The starting design is a nanobody placed against an OsmC-like protein, lying across its exposed strands and reaching a neighbouring helical surface. Every structure and outcome here is computed, and none rests on a binding measurement.

Target: MSVSKAYLKQVKGLTFVGKTDSNHWVTIDGPEDFFGSNAAIRPKELLLLSLAGCTASDVVAILQKKRVKVDNFEMNVTAEMTETHPKIYSSIDLEFVVYGKDIKDKDVERAIQLSEEIYCGVTAMLKSTVKIKTSYRIVEPEE

Starting nanobody: QVQLVESGGGLVQPGRSLRLSCAASGYKFRYSRLAWYRQAPGKQRELVASINYRLETNYADSVKGRFTISRDNGKNTVYLQMNSLKPEDTAVYYCNVGINAYWGQGTQVTVSS

Computed backbone of the complex, before any changes:
Amino acid sequence: MSVSKAYLKQVKGLTFVGKTDSNHWVTIDGPEDFFGSNAAIRPKELLLLSLAGCTASDVVAILQKKRVKVDNFEMNVTAEMTETHPKIYSSIDLEFVVYGKDIKDKDVERAIQLSEEIYCGVTAMLKSTVKIKTSYRIVEPEE
Amino acid sequence: QVQLVESGGGLVQPGRSLRLSCAASGYKFRYSRLAWYRQAPGKQRELVASINYRLETNYADSVKGRFTISRDNGKNTVYLQMNSLKPEDTAVYYCNVGINAYWGQGTQVTVSS
């Protein structure tokens, strides 16, 4: 069993800086409506990026191991929140956008499946409380 | 070129039903997220319903139990069945394919006595 650590320090008001064991800093803030300065990403928005980044990393790595030539890769994310407190994401839609020629649907589908069932720890932690749904698009270059 | 064409909007009395259709050309839906959004005058565009390729759905709370999204990949078409319509459902309804990737021009739905 390994231990992970994080550190968070108030800069001013609801603006914070934090770092983790990878020794990289992020800035966090809140919206002006709730006494924040709107100077940085919101805490819950980091969850969306954490989920997207985790599963994107799995999919890209799997496609690379299968020698699929991916020219570019994007994630689009949309989420719905509950209206009552505590406001949580009730559902998250993830769209994998894979750019390249001759990319097979079955390779992309398998990579997504492996990520969501086996490799993505963020998915595993969230899926008991959040409905996580996936979709994808393969974009070929114009010829 | 991708084109999305909505149809099925109109003026109806409260309690009645409408079925919206959105047909795509230049794009095959099969694996994309499909969605319906709506925008009433003076309001922001809001999600009404979505469906992915595994037929998993999401609905706005205001329409649950009344609206049903479905897809027919063979016809490259997404549908919205709208039952028990209320004046609050009055809006322009937009078809969406992919997350913010492709949009239709919209179809007006007006629910009024």

Numbering runs sequentially along each chain, without an antibody scheme. The binder's CDR1 meets target D93, D105, Y136 and R137. CDR2 follows the target strand from K131 to Y136 and also reaches S91 and E116. In CDR3, I99 rests on the strands around target T78 and E95, while framework L47 touches target E80. Swaps are always in the binder, and each variant is compared with the running best, initially this design.

## Positions 32 and 100

What does S32G+N100E do? In CDR1, S32 brushes target S135, Y136 and R137, while N100 in CDR3 has no lasting partner.

Prediction: The modelled interaction gets weaker. G32 loses touch with R137, E100 finds no partner, and binder D61 ends up near the like-charged target E83. Glycine may loosen the loop, but the contacts give no firm explanation.

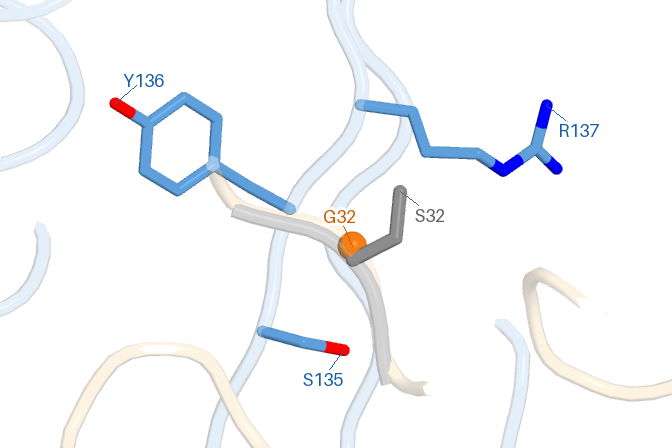
S32G beside target S135, Y136 and R137, with the old side chain gray, the new orange and target residues blue. The close-ups each come from a single predicted structure, whose polar contacts are dashed; the description keeps to bonds found in a majority of the models.

## Positions 31 and 53

How does Y31V+Y53W fare? Y31 lies against target D105 and Y136, sharing a backbone hydrogen bond with the latter. Y53 in CDR2 rests on target S135 and Y136.

Prediction: This is expected to be a weaker binder. W53 additionally reaches target E109, but V31 keeps only its packing on Y136. The extra ring surface may not repay the lost hydrogen bond and D105 contact.

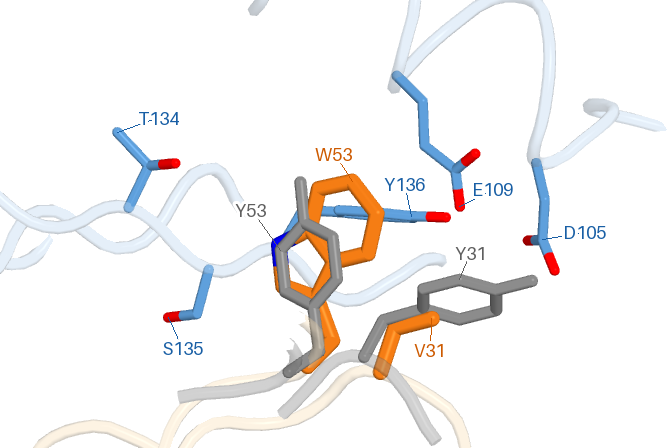
Y31V+Y53W with target D105, E109, S135 and Y136.

## Positions 27 and 52

What follows from Y27D+N52L? Y27 leans on target R137, and N52 hydrogen-bonds to the backbone of target T134.

Prediction: The pair is predicted to be severely damaging, with no reliable placement of the binder. Leucine's side chain cannot make asparagine's hydrogen bond, a plausible cause, though D27 may contribute.

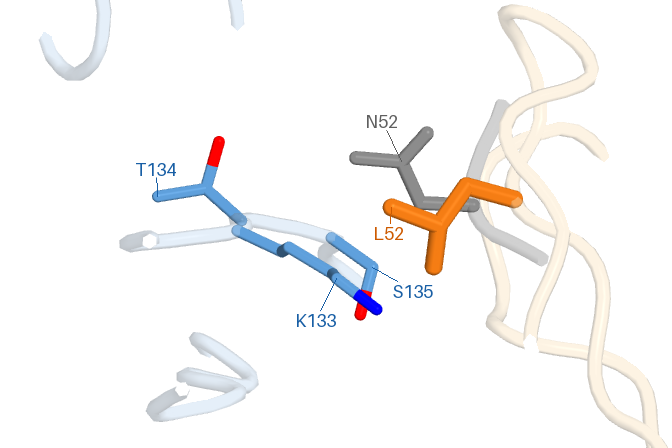
N52L near target K133, T134 and S135.

## Positions 31 and 33

What about Y31P+R33Q? Y31 contacts target D105 and Y136, and its CDR1 neighbour R33 forms a salt bridge with target D93.

Prediction: The modelled interaction gets much weaker. The binder shifts, P31 only grazes Y136 and R137, and Q33 rests on target S135. Binder K28 picks up target E140 and E142, while I99 leaves target V77 and T78. Losing both CDR1 attachments together probably lets the binder slide.

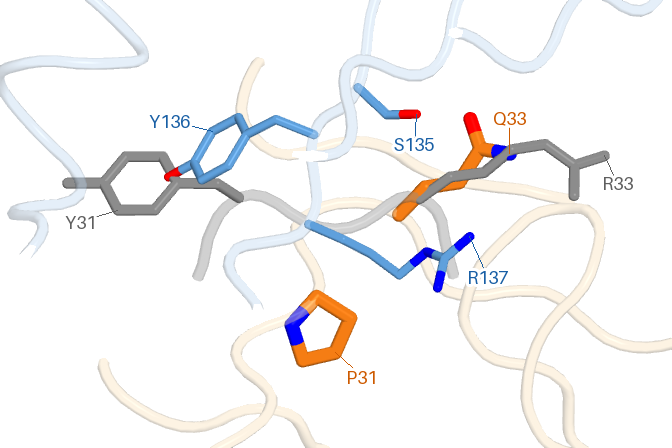
Y31P+R33Q with target S135, Y136 and R137, the old binder laid onto the new pose.

## Positions 31 and 54

Where does Y31V+R54Y lead? Y31 holds the backbone of target Y136, and R54 in CDR2 pairs with E116 on a target helix.

Prediction: A far weaker binder is expected, and its position is uncertain. The earlier V31 variant still docked, so suspicion falls on tyrosine, which cannot replace arginine's positive charge.

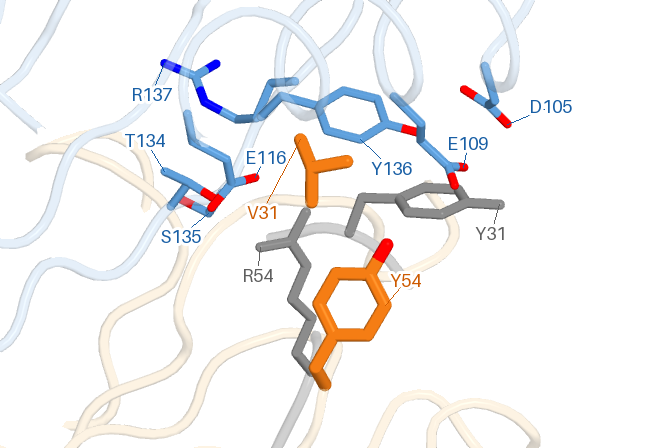
Y31V+R54Y laid onto the earlier pose, with target D105, E116 and Y136.

## Positions 50 and 58

How does CDR2 respond to S50D+N58H? S50 sits lightly against target D93 and K133, and N58 hydrogen-bonds to target S91.

Prediction: The pair is predicted to be tolerated, with no real change, so the starting design stays. D50 bridges to K133 but approaches the negative D93, and H58 trades the hydrogen bond for packing on target E80 and S91. Gains and costs may cancel.

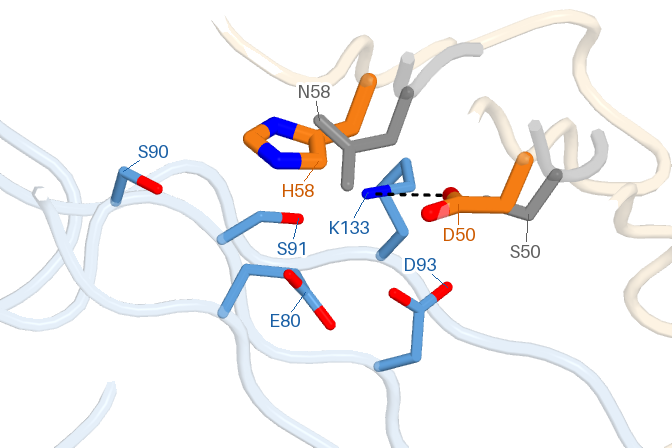
S50D+N58H among target E80, S91, D93 and K133.

## Positions 33 and 52

What comes of R33Y+N52S? R33 pairs with target D93, and N52 bonds to the target backbone at T134.

Prediction: The modelled interaction weakens. Y33 packs on target T78 and D93 and makes a backbone hydrogen bond to S135, while S52 rests on target K133. Both original polar links are gone, and serine may be too short to reach T134. Binder D61 again nears target E83.

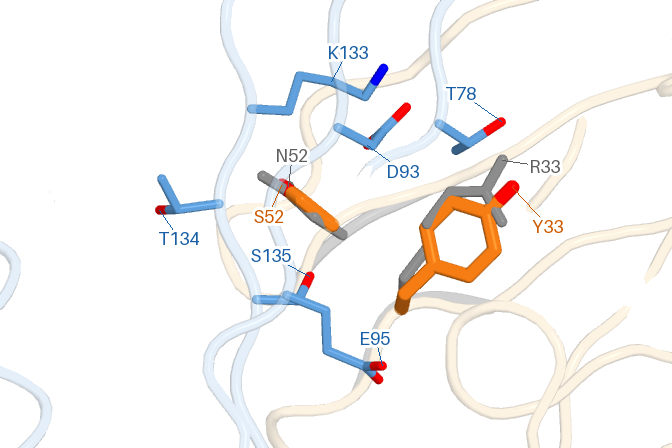
R33Y+N52S with target T78, D93, K133, T134 and S135.

## Positions 27 and 31

What happens with Y27F+Y31N? Y27 touches target R137, while Y31 packs on target D105 and Y136 and bonds to the Y136 backbone.

Prediction: The pair is predicted to be advantageous and becomes the running best. F27 has no persistent contact. N31 keeps the backbone bond and adds hydrogen bonds to D105 and Y136, and binder K28 now forms a salt bridge with D105. Polar partners seem to suit this acidic patch, though neither swap is isolated.

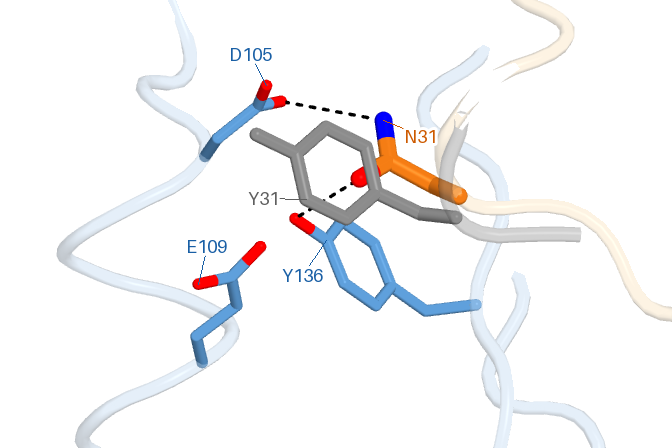
Y31N beside target D105, E109 and Y136.

## Positions 32 and 54

Building on F27 and N31, what does S32N+R54Q do? S32 skims target S135 to R137, and R54 pairs with target E116.

Prediction: Expect a weaker binder. N32 packs on R137, but Q54 merely grazes target T134. Shorter and neutral, glutamine cannot keep the salt bridge, which is the likely cost.

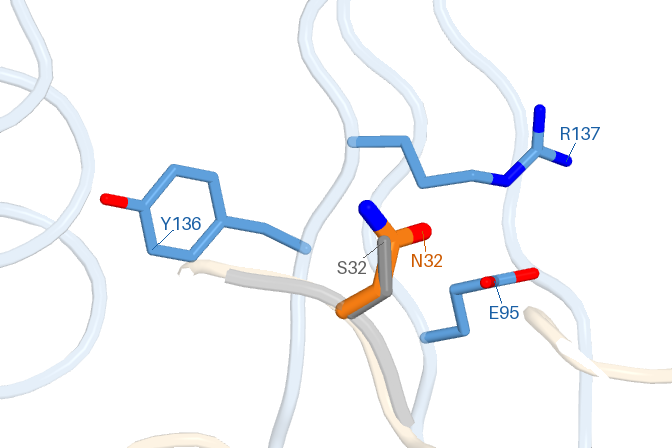
S32N with target E95, Y136 and R137.

## Positions 32 and 54, other side chains

And S32F+R54L? Again the swaps replace a serine lightly touching the target strand and the arginine bound to target E116.

Prediction: The modelled interaction gets far weaker, and no dependable pose emerges. Leucine offers E116 no charge, and phenylalanine may crowd the strand.

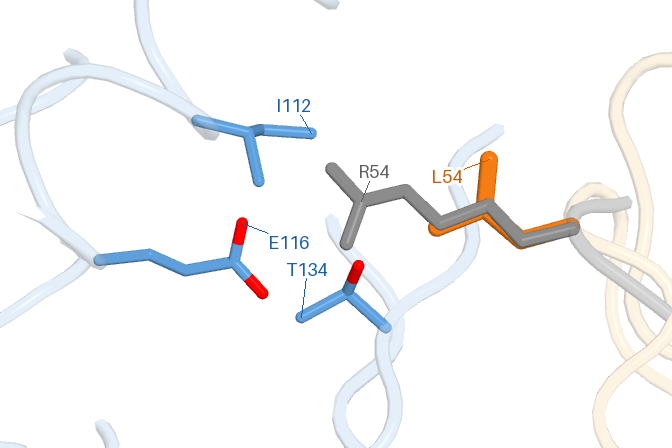
R54L laid onto the earlier pose, near target I112, E116 and T134.

## Positions 58 and 99

What is the effect of N58R+I99T? N58 bonds to target S91. I99 packs on target N76, V77, T78, D93 and E95, with a backbone hydrogen bond to E95.

Prediction: These swaps are predicted to be highly damaging, leaving the docking unresolved. Position 58 accepted histidine earlier, so threonine's smaller nonpolar surface is a suspect, though the long arginine is not cleared.

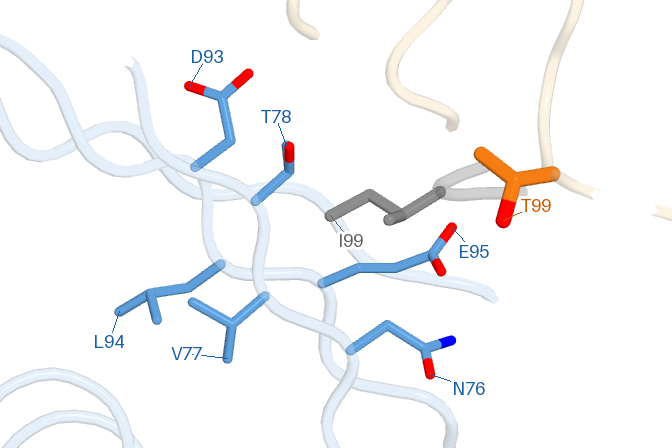
I99T laid onto the earlier pose, over target N76 to T78 and D93 to E95.

## Positions 31 and 33, revisited

How does N31S+R33I compare? N31 hydrogen-bonds to target D105 and Y136, and R33 bridges to target D93.

Prediction: A much weaker binder is expected. S31 holds Y136 but loses D105, I33 packs on target D93 and S135, and binder R30 gains a hydrogen bond to Y136. A purely hydrophobic side chain probably suits D93 poorly, although the contacts do not fully explain so large a drop.

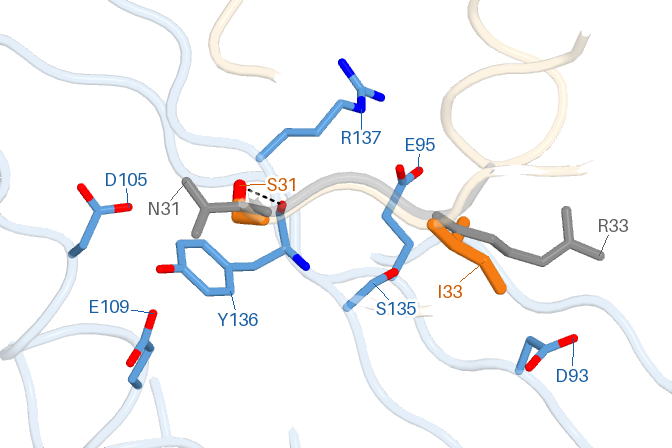
N31S+R33I with target D93, D105, S135 and Y136.

## Positions 28 and 99

What does K28Y+I99Y bring? K28 in CDR1 pairs with target D105, and I99 lies across the strands around target T78 and E95.

Prediction: The modelled interaction becomes much weaker, without a trustworthy pose. Tyrosine cannot keep the salt bridge at 28, and its ring may fit poorly where isoleucine sat.

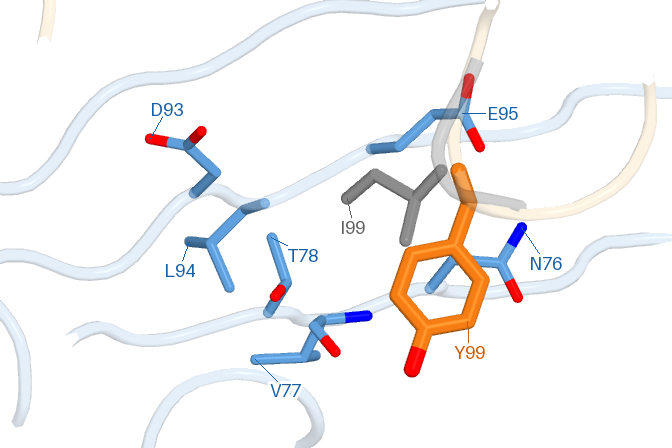
I99Y laid onto the earlier pose, with target N76, T78, D93 and E95.

## Positions 31 and 33, another pairing

What about N31P+R33H? N31 engages target D105 and Y136, and R33 is the charged partner of target D93.

Prediction: The pair is predicted to be tolerated, leaving the running best in place. P31 keeps the backbone bond to Y136, presumably through its carbonyl, and H33 packs on D93. Binder R30 bonds to Y136 and I99 adds target L94, perhaps compensating. Evidently the D93 salt bridge is not always required.

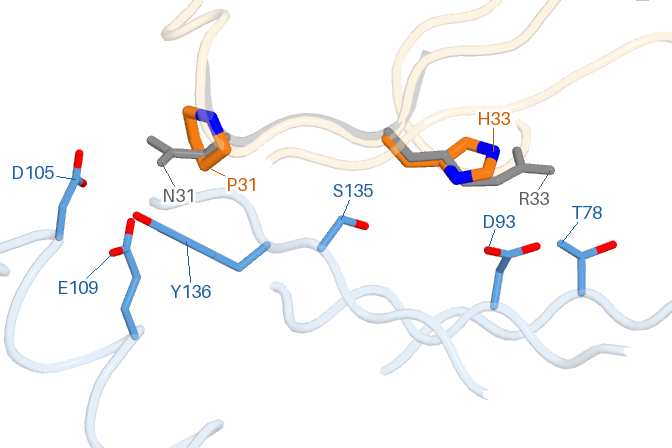
N31P+R33H with target D93, D105 and Y136.

## Positions 31 and 102

How does N31R+Y102R fare? N31 bonds to target D105 and Y136, while Y102 in CDR3 just brushes target R137.

Prediction: The modelled interaction gets stronger, making this the running best. R31 retains the packing and backbone bond at Y136 and forms a salt bridge with target E109, although binder K28 loses its bridge to D105. R102 has no stable partner. Arginine's reach to the acidic helix is the likelier reason, but the swaps are not separated.

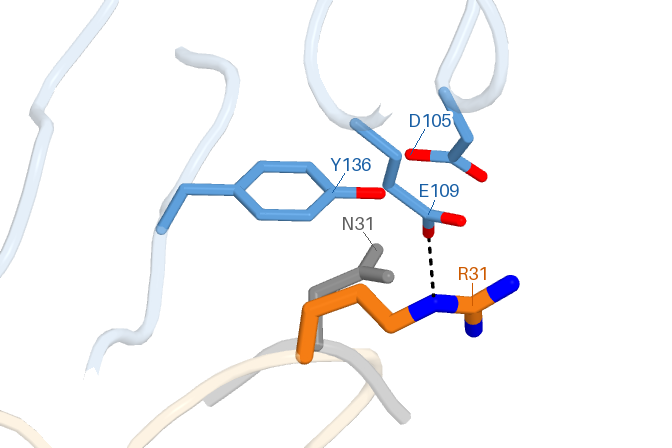
N31R beside target D105, E109 and Y136.

## Positions 50 and 99

With R31 and R102 carried forward, what does S50R+I99F do? S50 lightly touches target D93 and K133, and I99 covers target N76 to T78 and D93 to E95.

Prediction: The pair is predicted to be very damaging, and the binder finds no convincing position. R50 might crowd or repel K133, and another ring at 99 may fit the strands badly.

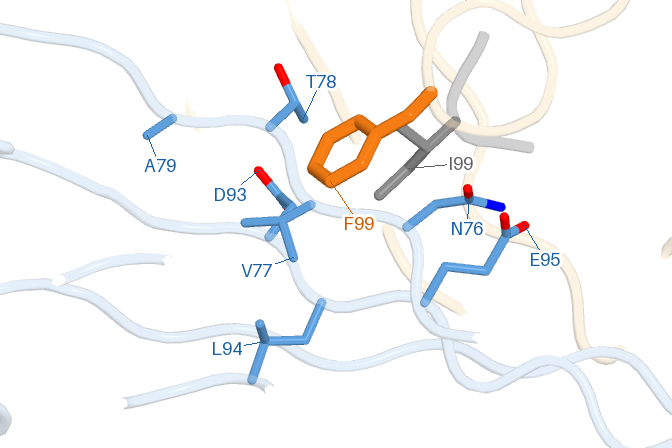
I99F laid onto the earlier pose, over target N76 to A79 and D93 to E95.

## Positions 52 and 54

What follows from N52F+R54K? N52 bonds to the backbone of target T134, and R54 pairs with target E116.

Prediction: This is expected to be a far weaker binder. F52 packs on target D93 and K133 to S135 without the hydrogen bond, K54 has no steady partner, and binder R31 loses its backbone bond to target Y136. The ring may disturb the fit, and positive charge alone does not secure E116 here.

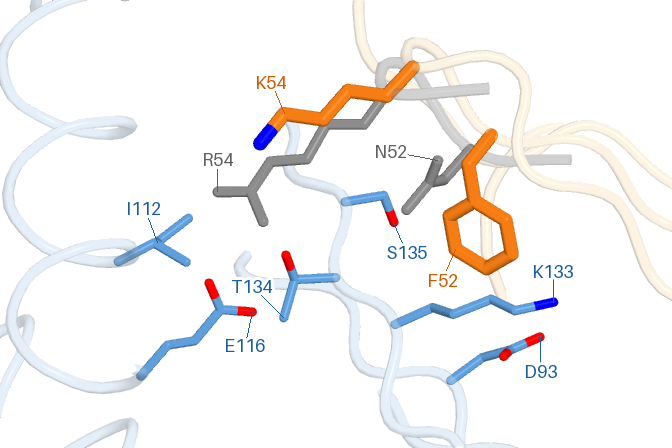
N52F+R54K with target D93, E116, K133, T134 and S135.

## Positions 54 and 56

What does R54F+E56D do to CDR2? R54 bridges to target E116, and E56 lies against target K133.

Prediction: The modelled interaction weakens sharply, and the pose cannot be settled. Phenylalanine removes the salt bridge, a likely cause, while the shorter aspartate may reach K133 less well.

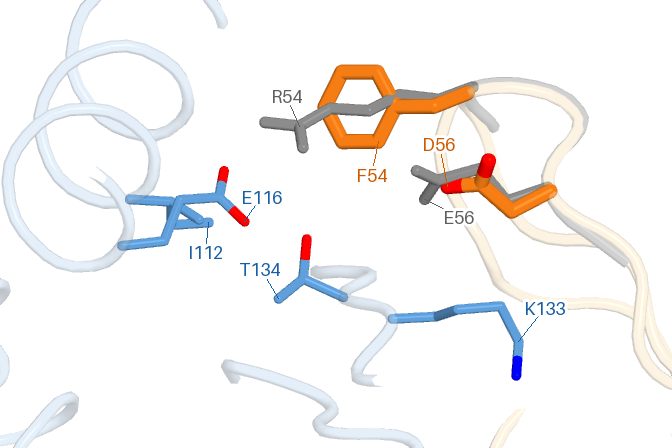
R54F+E56D laid onto the earlier pose, with target E116, K133 and T134.

## What the target wants

The best design overall carries Y27F+Y31R+Y102R. It is expected to be a stronger binder than the start, with moderate confidence in its modelled interface.

Final nanobody: QVQLVESGGGLVQPGRSLRLSCAASGFKFRRSRLAWYRQAPGKQRELVASINYRLETNYADSVKGRFTISRDNGKNTVYLQMNSLKPEDTAVYYCNVGINARWGQGTQVTVSS

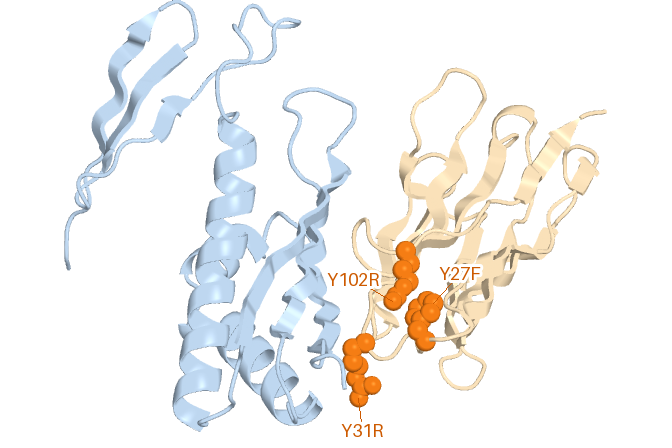
The whole final complex, target pale blue and binder pale orange, with side chains that differ from the start as orange spheres.

The predictions favor long, positive side chains facing the target's acids: in this design, binder R30 pairs with D105, R31 with E109, R33 with D93 and R54 with E116. Position 31 does best with arginine or asparagine and an intact backbone bond to target Y136. Position 33 also accepts histidine in one pairing, whereas every variant replacing R54 fares worse, even with lysine.

Along the strands, the predictions favor asparagine at binder 52, bonding to the target's T134 backbone, and isoleucine at 99, packed around target T78 and E95. Binder 50 and 58 allow some variation. Avoid rings or threonine at 99, hydrophobic side chains at 52 and 54, and added packing bought at the cost of polar links. Because all swaps come in pairs, these preferences for individual positions remain inferences.